# Design review: a minibinder against a Saponaria officinalis plant mobile domain protein

The target was the aminotransferase-like plant mobile domain-containing protein from Saponaria officinalis.

Target sequence, possibly one domain of the protein: MSPRTRRQLATATAANSLVPLTVRRPTTYLRDKRGRQSTSNDNEEFKVPASPSKRPKRMPSEASGPDVIASIISSPSSPQKHPFPHHRVVTFGAVTRISPNLLFYVVQCLSNAQWKAIEEIGFGGVFWLRVNQIPMQLGYWLLSNYEPAKNCLILPGGKELHLRAVDVHATLGFPMGSKEVQLAKSLNDSDDFSRFYNAWRNQFPPTSGLVSTKTLVHHLVNQEDGGDLFKINWVVLVVSLLIQNTQKPNVNFQVLKSLMSVDEIPQYNWCEFVLTSLRTCQKSWVNTNKKRYVTGPLLFLMLVYVDRVVHETRYVDRDYFTLVGWTTSYLKAREKAEKSYGTFGIGSIEDTMTEVIDTSSPNTSEQQPSSSRSPQEIKV

Starting binder sequence: SVEEALRRFIRKAKEYIEEAEELLEKGEKGELSKEDVILAKGSRRNSKFWLEVYRKRLERYLR

Predicted structure:
């Protein structure tokens, strides 16, 4: 691919003009405050996901495409009227509770002290995030063809693309430690958890409800320090916006159970947590006839697919974290190319890219090079 | 290799700085919203931070 072509696509369509700085958000949110009684009072009324630079204007109207996703996104966790009528959650990049757009926005507001903190806990790879919307026809197809029992994508011809923790690491650069991520069962999971939750909760305005993603984003973009509470807040945000959320726009407070010792954050297997979340999301989505919000790590599934299944040619040179180099415009171009071909999933399957050392993570000085095991030896 | 990966990341971070600077030039001409100017400043700052991180990592590796 000529440098001119790739640079033009990346610059013109994925440029930093994609996300307005409306973090202090929006009087619009305040005008639309009907649903305080729900635990999701902080409504996702952000129009931020409708990034001014380019929602996929060509959301195809084909029966197998966005219409189904938009219907699922807009409906049923609130059987009557959604308490937030602009809950056109399609504005979060077509995946209702997963919001790469909102995370991208927060990333552009981080201080150097906060970046140092993020590097220290192993999440520095998010610097490379340049995807703010997921093309939802391809996204719908991918989730529909993900088999949770096998941890694989089922491709045309019965081919299987197996997904393992090392594939998540190679894609997102999240820590792949040995500790299992644990989720609290409730606010009352234990006395220790309840005390920790209450201490964490005191950062935010006193309300009777759960902390919303909007409230956490607002707090983070106005925070300057990179201390322990920031590290906790950052992981809660990444989990809530990229990995596992709920049908309502609240943060995943349950992950706080694994954040009670900040120094241990990089020792957890966040990559395995992505896979667990993908399985859980897909099962819930199918069990509701695909009518509820997609709440799992669709960005991971998209990126691993476009990197490992080569459709005619590569749009992005492979890098160790697949996240590096992919943009919304490249994902939309890939979706369009596969639609024009007539079906999704056709291409040559390549192995997970291997690097000797993880260069985008502060953990590169740790002896976690085993995450770079040969992909050929890794079975899903 | 580690050296090749770090040199790629350094090159890409410099490209992000150039992109941000191009956007900021448009902002000086009034061709961007106020919000987009703020985001471009953020992107430049972030990319300069990570450029230095990767430069230091490369220096340590080559020692």
């Amino acid at each position: 691919m000529s440098p001119r072509t790739r640079r033009q696509l990346a610059t013109a369509t994925a440029a930093n003009s994609l996300v307005p700085l409306t973090v202090r958000r929006p009087t619009t949110y305040l005008r639309d405050k009907r649903g305080r009684q729900s635990t999701s009072n902080d409504n996702e009324e952000f129009k931020v996901p409708a990034s001014p630079s380019k929602r996929p204007k060509r959301m195809p109207s084909e029966a197998s495409g966005p219409d189904v996703i938009a219907s699922i996104i807009s409906s049923p966790s609130s059987p009557q009227k959604h308490p937030f009528p602009h809950h056109r959650v399609v504005t979060f990049g077509a995946v209702t509770r997963i919001s790469p757009n909102l995370l991208f926005y927060v990333v552009q507001c981080l201080s150097n002290a906060q970046w140092k903190a993020i590097e220290e806990i192993g999440f520095g790879g998010v610097f490379w995030l340049r995807v703010n919307q997921i093309p939802m026809q391809l996204g719908y197809w991918l989730l529909s063809n993900y088999e949770p029992a096998k941890n694989c994508l089922i491709l045309p011809g019965g081919k299987e693309l197996h997904l393992r923790a090392v594939d998540v690491h190679a894609t997102l650069g999240f820590p792949m430690g040995s500790k299992e991520v644990q989720l609290a069962k409730s606010l009352n999971d234990s006395d220790d958890f309840s005390r920790f939750y209450n201490a964490w909760r005191n950062q935010f305005p006193p309300t009777s409800g759960l902390v919303s993603t909007k409230t956490l984003v607002h707090h983070l973009v106005n925070q300057e320090d990179g201390g322990d509470l920031f590290k906790i807040n950052w992981v809660v945000l990444v989990v809530s916006l990229l990995i596992q959320n709920t049908q309502k726009p609240n943060v995943n407070f349950q992950v706080l159970k694994s954040l009670m010792s900040v120094d241990e954050i990089p020792q957890y297997n966040w990559c395995e947590f992505v896979l667990t979340s993908l399985r859980t999301c897909q099962k819930s989505w199918v069990n509701t006839n695909k009518k509820r919000y997609v709440t799992g790590p669709l960005l991971f599934l998209m990126l691993v697919y476009v990197d490992r299944v080569v459709h005619e040619t590569r749009y992005v040179d492979r890098d160790y974290f697949t996240l590096v180099g992919w943009t919304t415009s490249y994902l939309k171009a890939r979706e369009k190319a596969e639609k024009s071909y007539g079906t999704f999933g056709i291409g040559s399957i390549e192995d997970t890219m291997t690097e000797v050392i993880d260069t985008s993570s502060p953990n590169t000085s740790e002896q976690q090079p085993s995450s770079s095991r040969s992909p050929q030896e890794i079975k899903v | 290799s580690v050296e090749e990966a770090l040199r790629r990341f350094i090159r890409k971070a410099k490209e992000y700085i150039e992109e941000a600077e191009e956007l900021l030039e448009k902002g000086e001409k009034g061709e961007l919203s106020k919000e987009d100017v703020i985001l471009a400043k953020g992107s430049r700052r972030n990319s300069k931070f990570w450029l230095e991180v990767y430069r230091k990592r490369l220096e340590r590796y080559l020692r």

All structures and binding outcomes described here were computed predictions, and none was measured experimentally.

## Candidate 1: R45H

R45H was predicted to weaken affinity for the target greatly. In the binder's second helix, R45 had hydrogen-bonded to the backbone of target Q108 and L110. With histidine there, the binder could not be placed reliably, perhaps because the shorter side chain could not reach that backbone. The starting design remained the parent sequence.

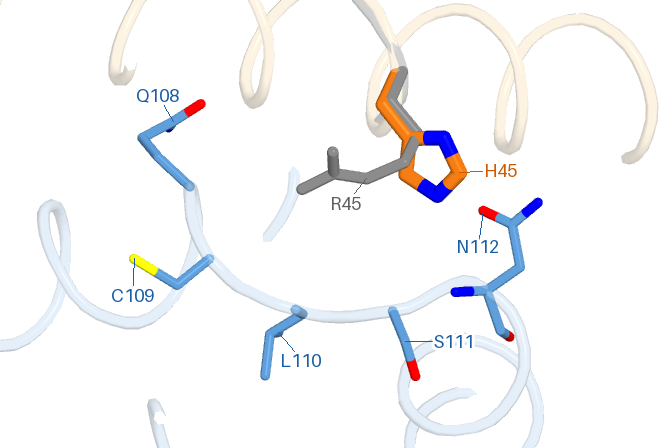
R45H is shown near target Q108, L110 and N112, with the old side chain gray, the new one orange and target residues blue. Each close-up shows one of several predicted models, with close polar atoms joined by dashes; the text goes by what most predictions agree on, which may be fewer bonds.

## Candidate 2: S43P

Much weaker binding was computed for S43P, and the edit was dropped. Binder S43, in helix 2, had formed a backbone hydrogen bond with target Q108, whereas the variant had no dependable bound position. Proline lacks an amide hydrogen and tends to bend helices, so it may have disturbed neighboring contacts too.

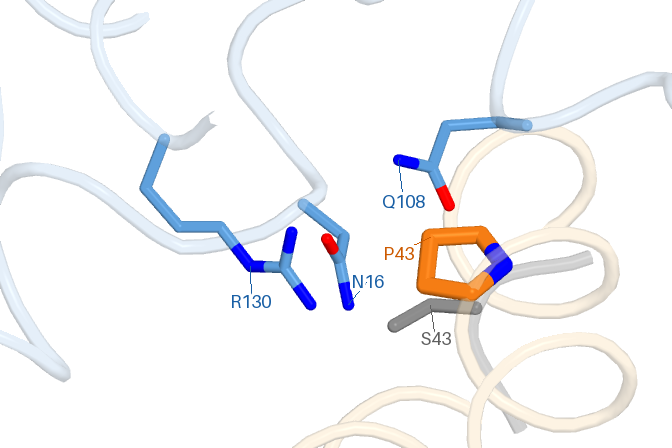
S43P is shown with target N16, Q108 and R130.

## Candidate 3: F49W

For the binder carrying F49W, predicted association was disfavored relative to the parent sequence. F49, in helix 2, had rested against target N112, W115 and K116. Tryptophan kept those partners and reached target E119, but the binder moved. The larger ring possibly added contact at the expense of overall fit, and F49 was retained.

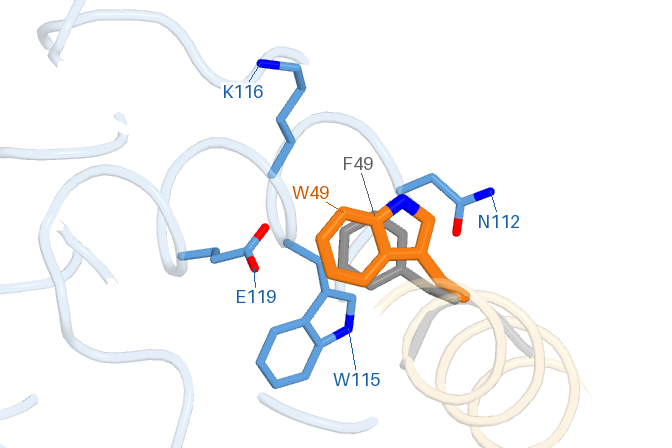
F49W is shown with target N112, W115, K116 and E119.

## Candidate 4: L39Q

Modelled binding after L39Q was far weaker, so the parent sequence stood. L39, in helix 2, had nestled against target V19, Y105 and Q108, and no credible complex emerged with glutamine. A polar amide was probably a poor replacement for leucine against valine and a tyrosine ring.

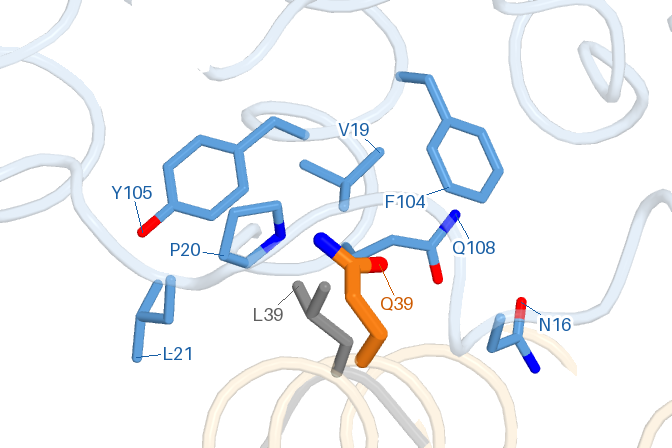
L39Q is shown among target residues including V19, Y105 and Q108.

## Candidate 5: A13S and F49M

Together, A13S and F49M sharply lowered predicted affinity, and neither was kept. A13, in helix 1, had only grazed target W128, while binder F49 had covered target N112, W115 and K116. The variant's placement was uncertain. Losing the flat ring or introducing a less helix-friendly serine could have been responsible, but neither edit was tried alone.

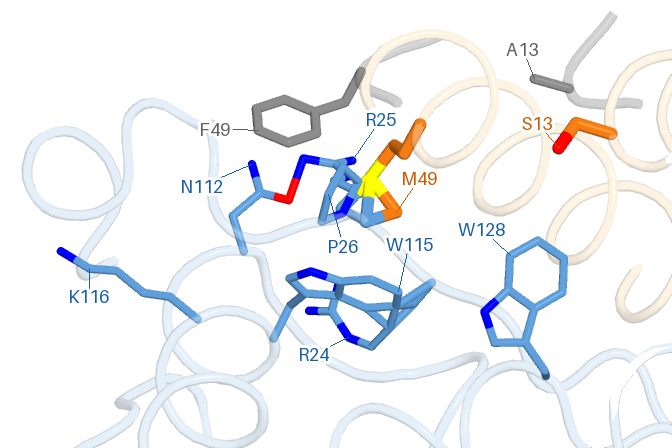
A13S and F49M are shown with target residues including N112, W115, K116 and W128.

## Candidate 6: D36S and W50F

Computed binding was essentially unaltered by D36S with W50F, both in helix 2. D36 had brushed target V19, and serine found no lasting partner. Phenylalanine preserved the packing of W50 against target W115, E119 and F127, but lost target G124 as the binder shifted. A smaller aromatic ring thus seemed adequate, at least alongside D36S. The parent sequence was unchanged.

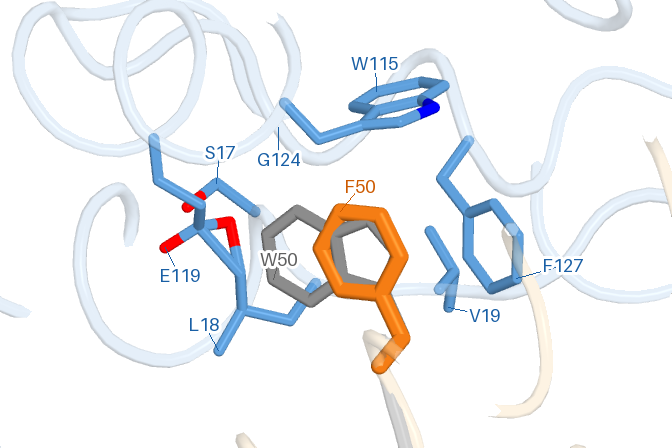
W50F is shown with target residues including W115, E119, G124 and F127.

## Candidate 7: R57K

With R57K, predicted association was about on par with the parent sequence. Although the binder repositioned, lysine maintained the salt bridge from helix 2 to target E119, suggesting that either positive side chain could serve. The edit was not carried forward.

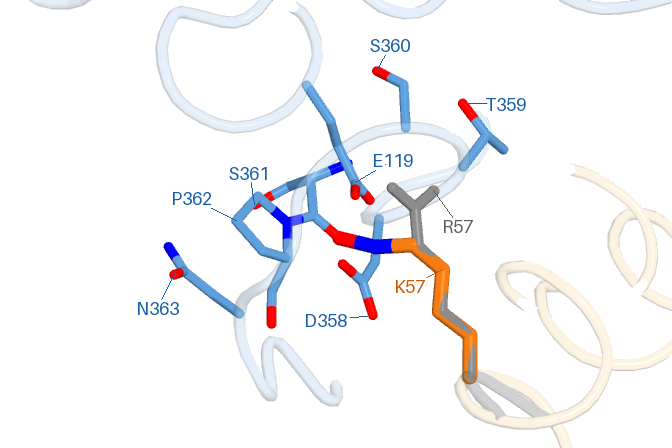
R57K is shown with target E119 and the target segment from D358 to N363.

## Candidate 8: E15R

Binding after E15R was expected to be about the same. Neither side chain at this helix 1 position engaged the target consistently, which probably explained why reversing the charge mattered little. The binder shifted and its A5 met target I357, without evident benefit. E15 stayed in the parent sequence.

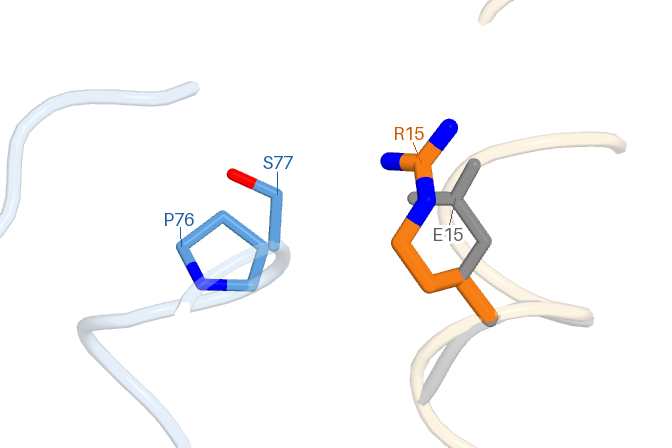
E15R is shown with target P76 and S77.

## Candidate 9: V2T and L6A

V2T with L6A reduced predicted affinity severely, and the pair was discarded. Both original residues, early in helix 1, had made only glancing contact with target T359, yet the variant could not be positioned with confidence. Those faint contacts did not explain so large a loss.

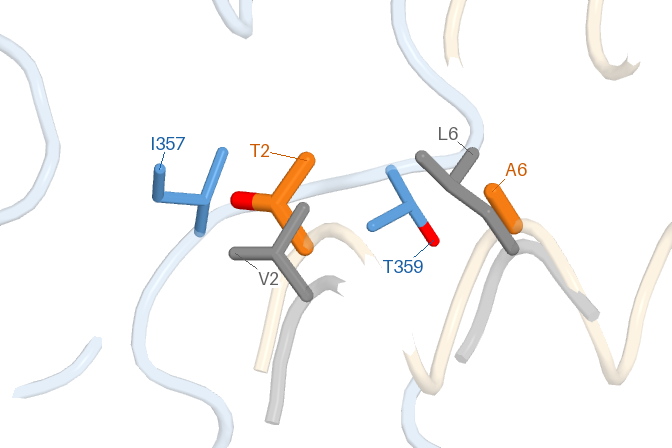
V2T and L6A are shown with target I357 and T359.

## Candidate 10: F9S and K12R

Far weaker binding was computed for F9S with K12R. In helix 1, F9 and K12 had both leaned on target W128 and V324, and K12 had formed a salt bridge with target D319. The variant gave no trustworthy arrangement and was set aside. Because arginine preserved the charge, removal of the hydrophobic ring was the likelier cause, although the edits were not separated.

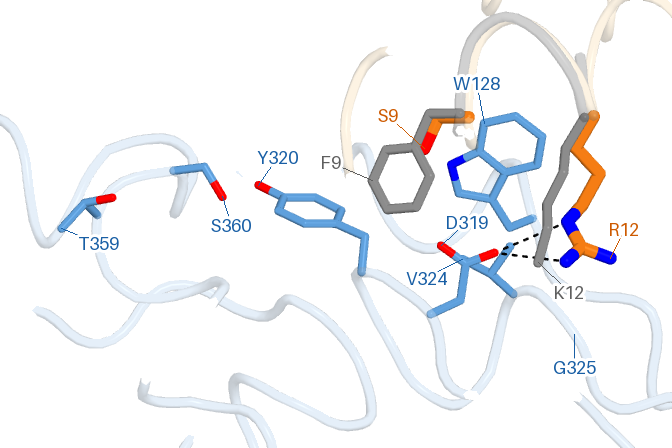
F9S and K12R are shown with target residues including W128, D319 and V324.

## Candidate 11: R8Y and F49Y

For the binder carrying R8Y and F49Y, modelled association was strongly disfavored, and the parent sequence stood. In helix 1, R8Y traded a salt bridge with target D319 for broader packing across target D319, Y320 and V324. Binder Y49 still lay against target N112 and W115, and hydrogen-bonded to the target's E119 and K116 backbone.

The binder also moved, and its K12 lost both the salt bridge to target D319 and contact with target V324. The new interactions may not have repaid the lost charge pairing, but neither edit could be blamed individually.

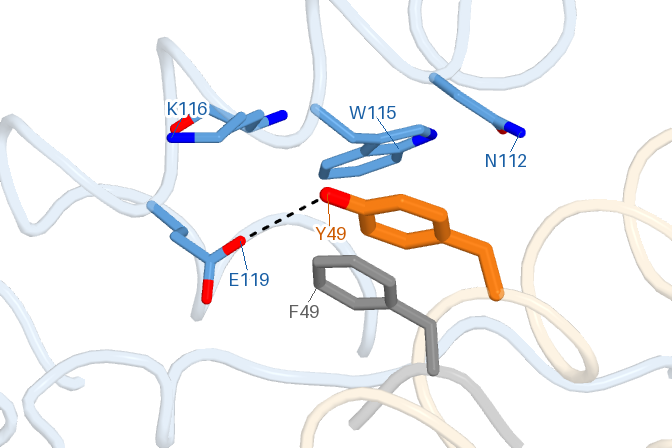
F49Y is shown with target N112, W115, K116 and E119.

## Candidate 12: E19K

Predicted binding after E19K was much weaker, and the edit was rejected. E19, in helix 1, had scarcely reached target T11, and lysine left the binding arrangement unresolved. That contact offered little explanation, though repulsion from nearby target R7 was one possibility.

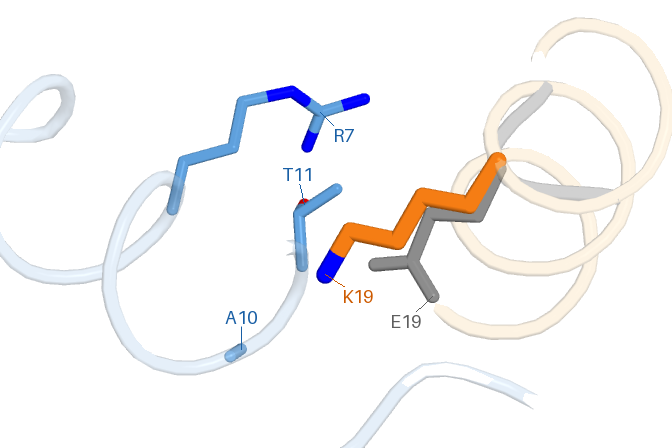
E19K is shown with target R7, A10 and T11.

## Candidate 13: A5Q

A5Q improved predicted affinity for the target. In helix 1, A5 had only skimmed target T359. With the binder repositioned, glutamine hydrogen-bonded to target D319 and the backbone of target Y320. Its longer, polar side chain apparently reached partners unavailable to alanine. This candidate became the parent sequence.

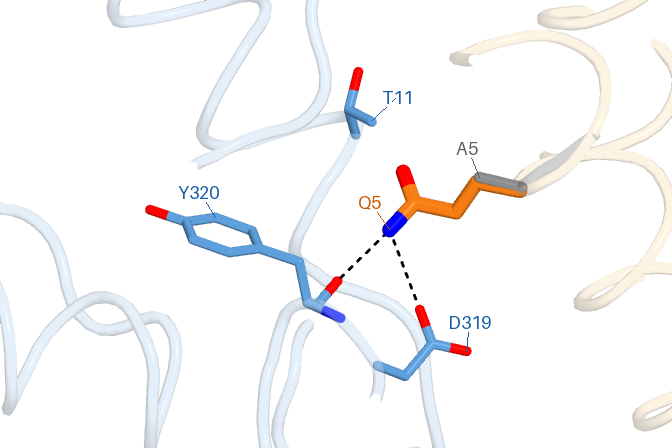
A5Q is shown with target T11, D319 and Y320.

## Candidate 14: Y16W and Y61V

Tighter binding was computed for Y16W with Y61V. In helix 1, tryptophan lay against target F127, W128 and R130, as tyrosine had. In helix 2, Y61 had packed against and hydrogen-bonded to target D358, which valine hardly contacted. The binder shifted, and its S43 gained a hydrogen bond to target R130.

The broader ring may have suited the aromatic patch, or releasing target D358 may have let the binder settle more favorably. Neither edit was isolated, and both joined A5Q in the parent sequence.

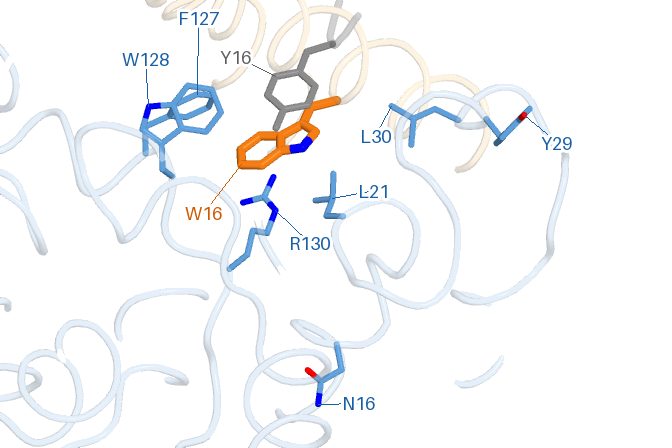
Y16W is shown with target residues including F127, W128 and R130.

## Candidate 15: G42H

With G42H, predicted association was heavily disfavored relative to the parent sequence. G42, in helix 2, had made marginal contact with target Q108, whereas histidine pressed against that residue and hydrogen-bonded to its backbone. The binder moved, bringing its Q5 against target I357. However, binder F9 lost target D319, binder L39 lost target Y105, and binder S43 lost its backbone hydrogen bond with target Q108. The added bulk seemed to lever established contacts apart, and glycine was retained.

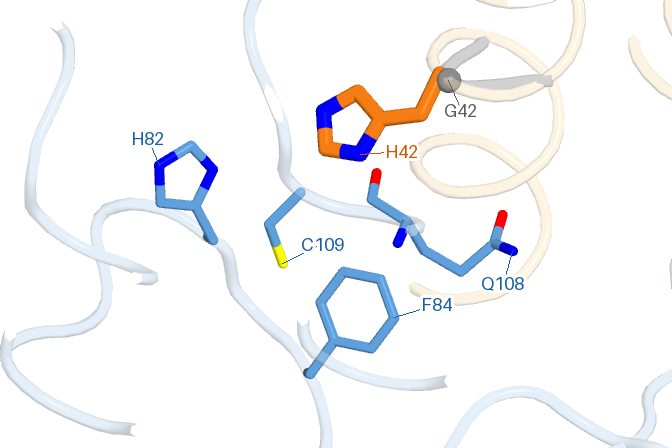
G42H is shown with target H82, F84, Q108 and C109.

## The design carrying A5Q, Y16W and Y61V

Candidate 14 was the best overall, with a confidently modelled interface and far stronger predicted binding than the starting design.

Final sequence: SVEEQLRRFIRKAKEWIEEAEELLEKGEKGELSKEDVILAKGSRRNSKFWLEVYRKRLERVLR

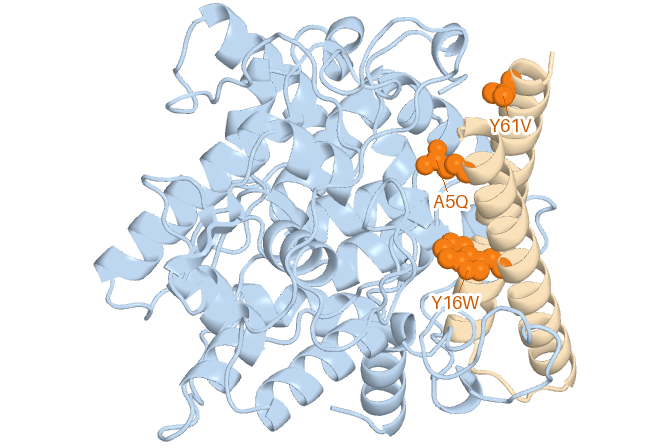
The whole complex is shown with the target pale blue, the binder pale orange and the side chains from A5Q, Y16W and Y61V as orange spheres.

## What the predictions favored

Along binder helix 1, the predictions favored a hydrogen-bonding glutamine at position 5 for the target's Y320 backbone, and positive side chains at 8 and 12 for target D319. Aromatic rings at 9 and 16 met target W128, with tryptophan at 16 favored in combination with valine at 61.

Along helix 2, the preferred design placed hydrophobic L39 against target Y105 and kept position 42 small. Binder S43, R45 and N46 supplied hydrogen bonds to the target stretch from V107 to L110. Aromatic binder residues F49 and W50 covered target W115, while binder Y54, never edited, engaged target W128. Either arginine or lysine at 57 paired with target E119, and phenylalanine at 50 was tolerated alongside D36S.

The predictions argued against glutamine at binder position 39, histidine at 42 or 45, proline at 43, tryptophan at 49 and lysine at 19. They also warranted caution with lightly contacting positions such as 2 and 6, and with larger side chains that gained local contacts while displacing those around target Q108 and D319.